# Exploring minibinder mutations against an Austropuccinia psidii protein

The target is the retrotransposon gag domain-containing protein from Austropuccinia psidii MF-1.

Target sequence: MGQALLKEVPKLEEWPHFSGEGEYEHMKFIRGINMIKEDFELPDRLVTAIFNTLFTRSAHRWYIKLRQEHGHQSWTRWKTQIIKK

Starting binder: SEARAAELRSMSKKEKLKEGEKALKKLRAKGEPPTAANITELAKLLGGEKIGKQMNKIAKDVFAQTSNPEETFEAAKELVVFLVAQTN

Here is the predicted structure of the unmutated complex.
Amino acid sequence: MGQALLKEVPKLEEWPHFSGEGEYEHMKFIRGINMIKEDFELPDRLVTAIFNTLFTRSAHRWYIKLRQEHGHQSWTRWKTQIIKK
Amino acid sequence: SEARAAELRSMSKKEKLKEGEKALKKLRAKGEPPTAANITELAKLLGGEKIGKQMNKIAKDVFAQTSNPEETFEAAKELVVFLVAQTN
Repeated sequence: MGQALLKEVPKLEEWPHFSGEGEYEHMKFIRGINMIKEDFELPDRLVTAIFNTLFTRSAHRWYIKLRQEHGHQSWTRWKTQIIKK
Repeated sequence: SEARAAELRSMSKKEKLKEGEKALKKLRAKGEPPTAANITELAKLLGGEKIGKQMNKIAKDVFAQTSNPEETFEAAKELVVFLVAQTN
């Protein structure tokens, strides 16, 4: 049953955030999102929909630009973009 | 009413999940696909204004990615599970 996973999904404030301004921040973000997505079997459409609330400062402006240029992207595509930043 | 809202918010997560499932079942019976407004109102009732505001943004993005009513109902089920997990 999926009910046990329901109560263990982290609150949004506990999710990793990405500002684009920290050393090694992008790898920490990727590992944190991967762990949550895998541990709770979250679909791509939900996880990537949350990103608007997780990207801050310069990373948020970058996120908006990529959404305008590419529209929706899978988590795999987002990981590639984040690593290149 | 304020008494009803307090009752809904004090329910266990299992009870909140059943309320969310009931809301989606009603929409399906009417032939109405779920909308971000439906998810937002449910989140407000079960978890309050802050969760409602967060879920509005998330639901809009999720529903922009679905292509047909059945996929939208599947996504809505995922959103209901997630929003209940965000409540106390």

All structures and outcomes here are computed: a prediction of the complex, not a laboratory measurement, decides how each mutant ranks.

## E78->W + F82->P

The starting binder is the first template. On its helix 5, E78 touches target P43 and salt-bridges to R45, while F82 nestles among target V9, L12, L46 and I50. What do tryptophan and proline do here?

Prediction: The mutant ranks far worse, with no reliable placement on the target. Proline probably disrupts both the helix and its hydrophobic contacts, though tryptophan may contribute.

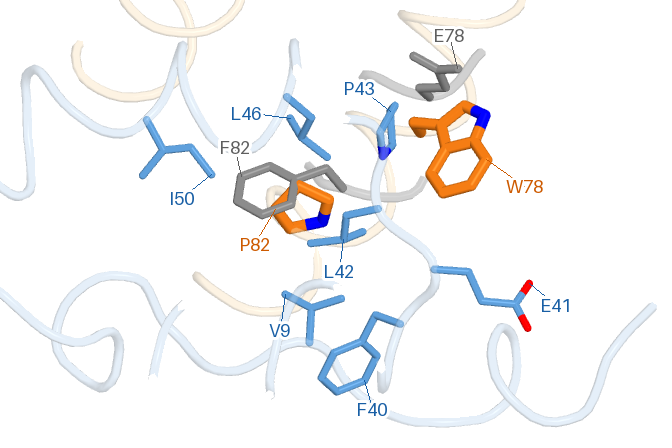
E78->W + F82->P, with old side chains gray, new ones orange, and target residues, including V9, P43, L46 and I50, blue. In every panel, a dashed line is a polar contact in that particular model; the discussion ignores those that don't recur across predictions.

## V62->M + T87->K

Binder V62, on helix 4, rests against target R45, and loop residue T87 grazes target K11. How do longer side chains fare?

Prediction: They rank far worse. The binder shifts, with M62 meeting target A49, N52 and R67, and K87 making no lasting contact. Methionine may be too large for the original fit.

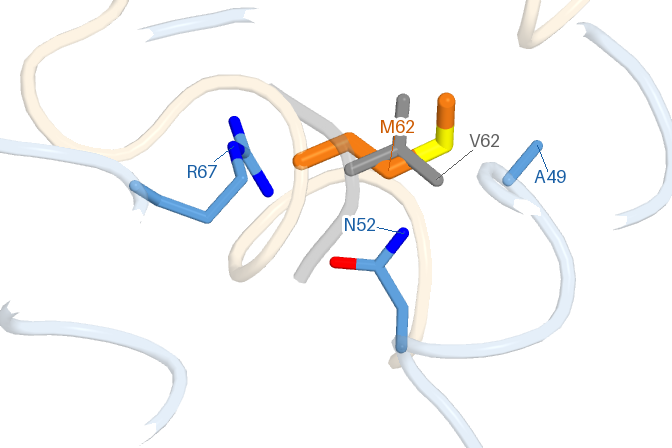
V62->M near target A49, N52 and R67, with the old binder overlaid on the new pose.

## K13->L + L17->H

On binder helix 2, K13 contacts target K7, and L17 brushes target Q3 and L6. Does changing this pair matter?

Prediction: The ranking hardly moves, so the template stays. L13 touches target L6 and K7, while H17 finds no steady partner, suggesting a peripheral region.

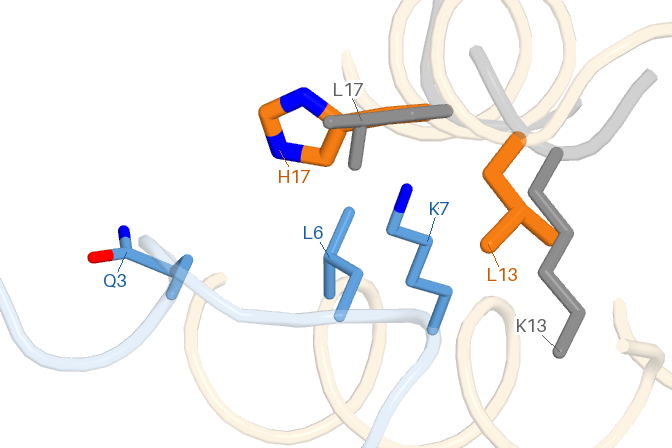
K13->L + L17->H beside target Q3, L6 and K7.

## A75->S

Binder A75, on helix 5, lies against target R45. What does adding a hydroxyl do?

Prediction: The mutant ranks about level and is not kept. Serine only skims target R45, so this contact may be dispensable, or offset by new ones with target N52 and T53.

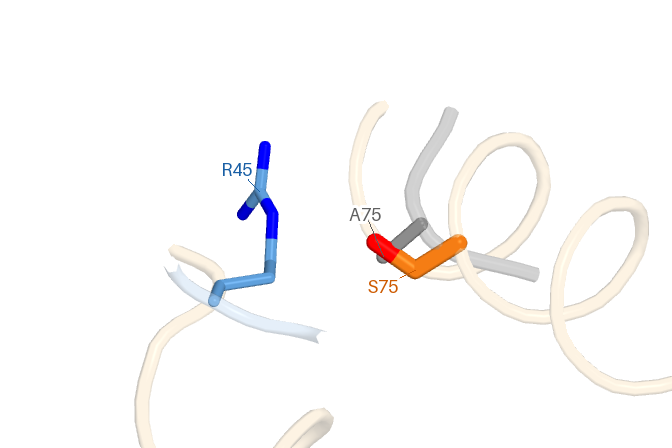
A75->S beside target R45.

## E74->N

Binder E74, also on helix 5, scarcely reaches target R45. Does its charge count?

Prediction: The rank is essentially unchanged, and the template stands. Asparagine makes equally faint contact, so the charge probably contributes little.

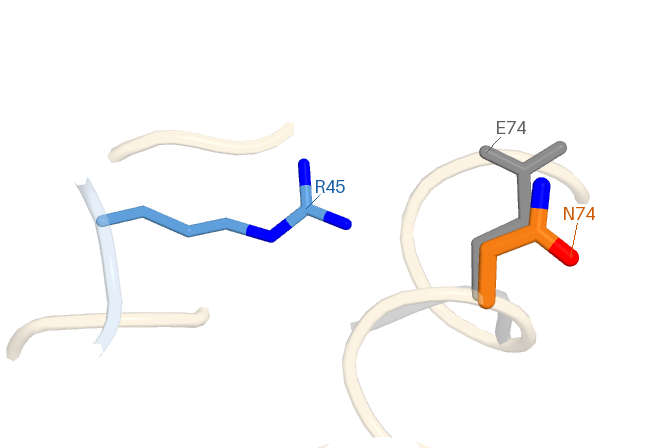
E74->N near target R45.

## Q65->I + E78->L

Binder loop residue Q65 hydrogen-bonds to target H72 and the R45 backbone, while binder E78 pairs with that arginine's charge. Can hydrophobic residues replace them?

Prediction: This pair ranks worse. I65 still touches target R45, but L78 only grazes target L6 and P43. Losing the polar bonds is the likely cost.

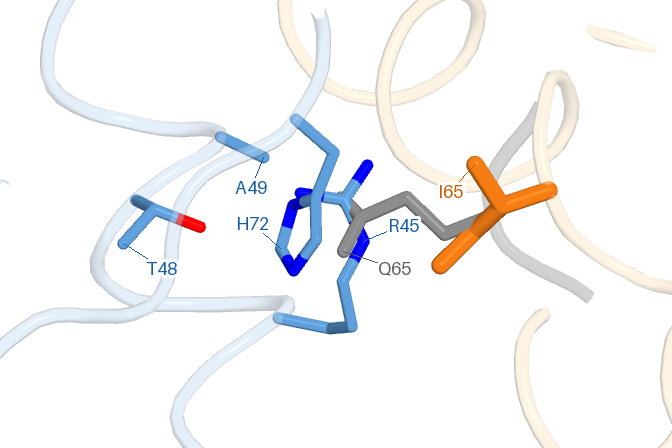
Q65->I among target R45, T48, A49 and H72.

## D61->N + E78->D

Binder D61, on helix 4, salt-bridges to target R67, as binder E78 does to target R45. What if one acid is neutralized and the other shortened?

Prediction: The result ranks worse. N61 bonds to the backbone of target A49, and D78 touches target L6. Both salt bridges vanish, and either loss could explain the drop.

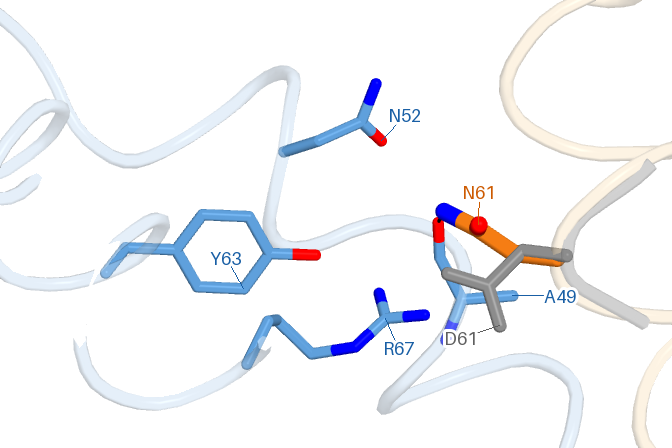
D61->N among target A49, N52, Y63 and R67.

## Q86->F

On binder helix 5, Q86 hydrogen-bonds to the backbone of target P10 and L12 and touches K11. How does an aromatic ring compare?

Prediction: Phenylalanine ranks far worse. It lies against target K11 and L12 but cannot make the amide's hydrogen bonds, which probably anchor this end of the helix.

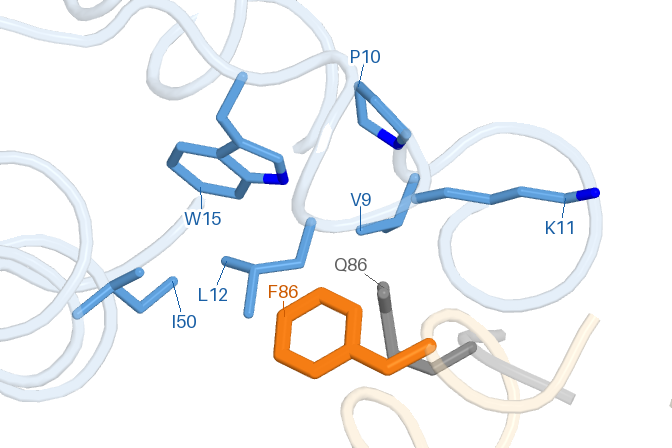
Q86->F beside target P10, K11 and L12.

## I58->W + V62->A

On binder helix 4, I58 contacts target A49 and I50, and V62 contacts target R45. What happens when one grows and the other shrinks?

Prediction: The mutant ranks better and becomes the template. W58 spans target L12, I50 and T53, hydrogen-bonding to the threonine, while A62 still touches target R45. Broader packing, less crowding or both may be responsible.

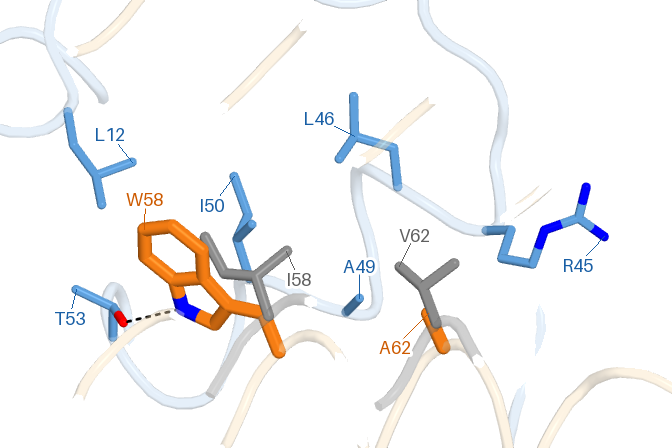
I58->W + V62->A facing target L12, R45, I50 and T53.

## T66->V

Binder loop residue T66 lightly touches target R45. What comes of swapping its hydroxyl for a methyl?

Prediction: Valine ranks about the same and is not retained. It sits more closely against target R45, but binder A64 loses target H72, perhaps an even trade.

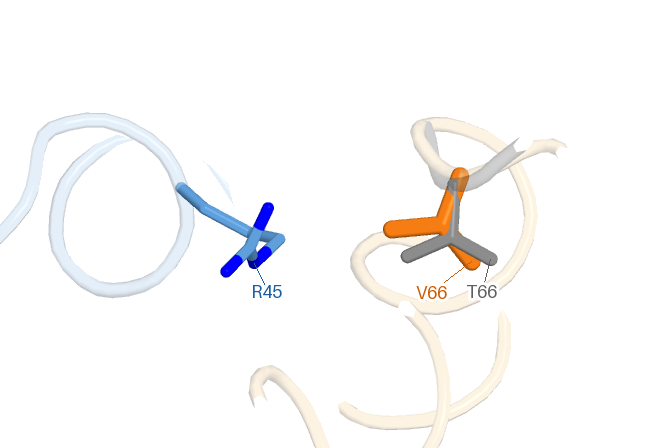
T66->V beside target R45.

## Q65->D

In the binder loop, Q65 now touches target R45 and H72 and hydrogen-bonds to T48. How does a short acid fare?

Prediction: Aspartate ranks better and joins the template. It salt-bridges to target R67 and bonds to the H72 backbone, while binder D61 gains bonds to target N52 and R67. Negative charge appears to suit this arginine-flanked patch.

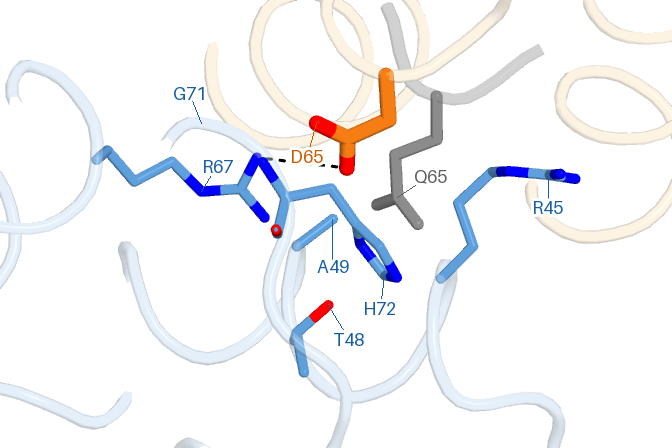
Q65->D among target R45, T48, R67 and H72.

## E71->F

Binder E71, on helix 5, has only slight contact with target R45 in this template. What does phenylalanine do there?

Prediction: It ranks far worse, and the binder cannot be placed with confidence. So faint a contact does not explain this, though longer-range attraction to the arginine may matter.

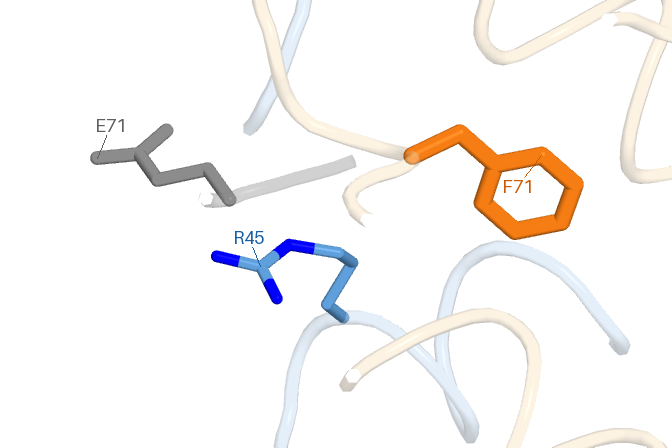
E71->F near target R45, with the mutant overlaid on the template's pose.

## W58->I + L79->V

Binder W58 now contacts target L12 and T53, while L79, on helix 5, brushes target L46. What follows from restoring isoleucine and trimming leucine?

Prediction: The pair ranks better, and both mutations carry forward. I58 fits against target A49, I50 and T53, while V79 stays marginal. Binder K50 gains a salt bridge to target E13, although binder D65 loses its own. Tryptophan is evidently unnecessary, hinting that V62->A helped earlier.

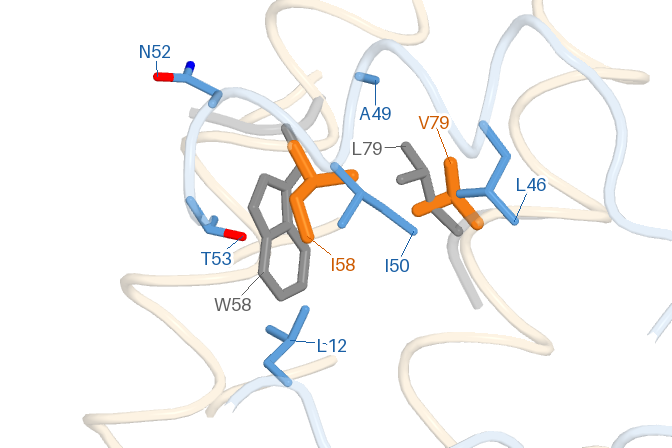
W58->I + L79->V near target L46, A49, I50 and T53.

## K50->R + D61->E

On binder helix 4, K50 pairs with target E13, and D61 bonds to target N52, Y63 and R67. Is preserving the charges enough?

Prediction: The mutant ranks worse. Both salt bridges survive, but E61 lacks the hydrogen bonds to target N52 and Y63, suggesting that aspartate's length matters.

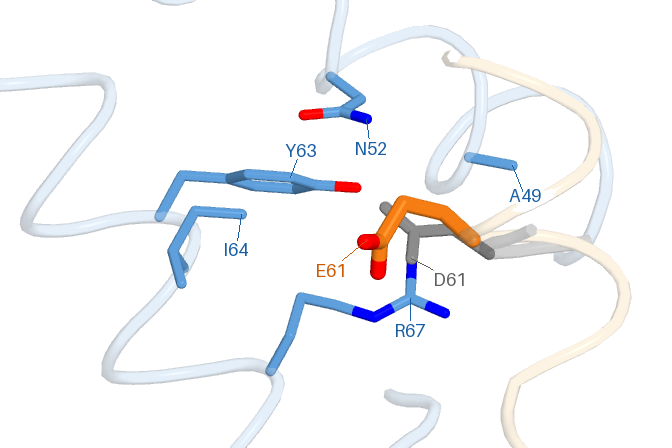
D61->E among target N52, Y63 and R67.

## K57->S + A62->I

On binder helix 4, K57 bonds to target N52 and touches T53, while the backbone of binder A62 bonds to target R45. How do serine and isoleucine compare?

Prediction: Together they rank far worse. S57 touches target N52 and I62 meets target R45 and L46, but those hydrogen bonds disappear, as does binder D61's salt bridge. Bulk at position 62 may displace the helix, though shortening lysine could also hurt.

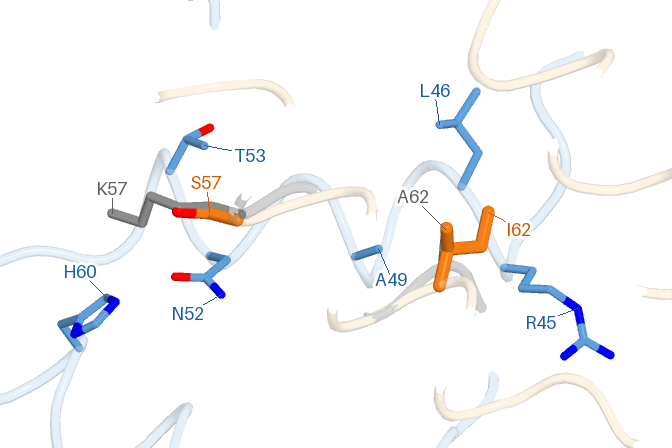
K57->S + A62->I facing target R45, L46, N52 and T53.

## L17->Q + D61->G

Binder L17, on helix 2, now has no stable partner, while D61 engages target A49, N52, Y63 and R67. What do glutamine and glycine change?

Prediction: This mutant ranks far worse, and the binder shifts. Q17 hydrogen-bonds to target Q3, but G61 keeps only a backbone bond to target R67. Losing aspartate's network probably dominates, and glycine may also loosen the helix.

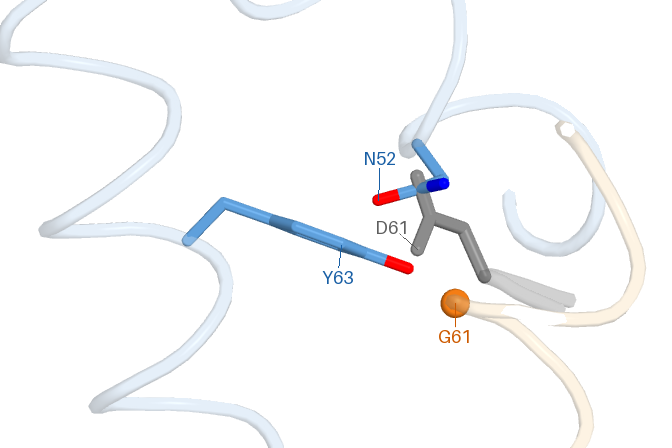
D61->G near target N52 and Y63, with the old binder overlaid on the new pose.

## A62->R + V84->M

Binder A62 bonds through its backbone to target R45, while V84, on helix 5, makes no consistent contact. What does lengthening both do?

Prediction: The combination ranks far worse. R62 lies against target A49 and H72 without that backbone bond, and M84 remains unengaged. Arginine's bulk and positive charge probably fit poorly near the target's own arginines.

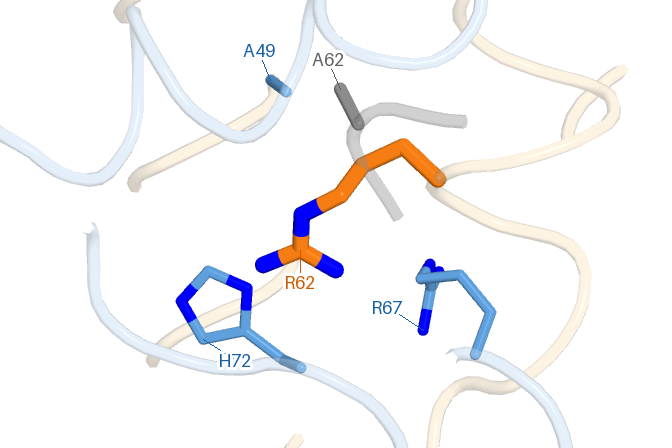
A62->R near target A49, R67 and H72, with the old binder overlaid on the new pose.

## The resulting design

The best design carries V62->A + Q65->D + L79->V, with isoleucine restored at position 58. It ranks far better than the start, and its interface is predicted with confidence.

Final binder: SEARAAELRSMSKKEKLKEGEKALKKLRAKGEPPTAANITELAKLLGGEKIGKQMNKIAKDAFADTSNPEETFEAAKEVVVFLVAQTN

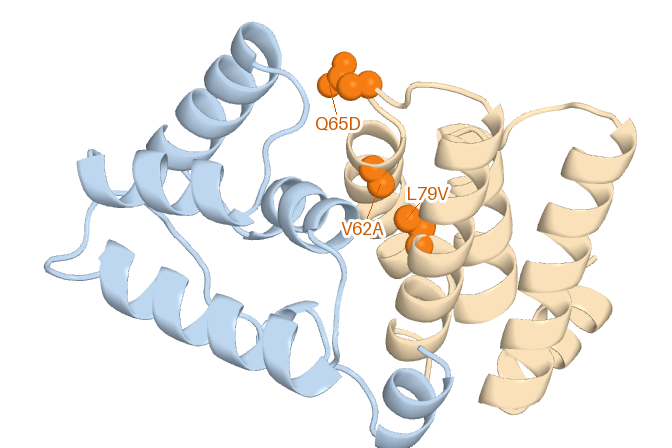
The final complex, with the target pale blue, the binder pale orange and side chains that differ from the start as orange spheres.

## What this target wants

The predictions favor hydrophobic side chains at binder positions 58 and 82. Isoleucine covers target A49, I50 and T53, and phenylalanine sits among target V9, L12, W15, L46 and I50.

Around that core, they favor precisely placed polar groups: binder D61 facing target N52, Y63 and R67, binder D65 at the backbone of target H72, and binder Q86 at the backbone of target P10 and L12. They also favor retaining binder E71 near target R45 and, less certainly, binder E78 beside target P43.

They disfavor phenylalanine at binder positions 71 and 86. Paired mutations, whose effects cannot be separated, further suggest keeping position 62 small, leaving D61 alone and avoiding proline at position 82.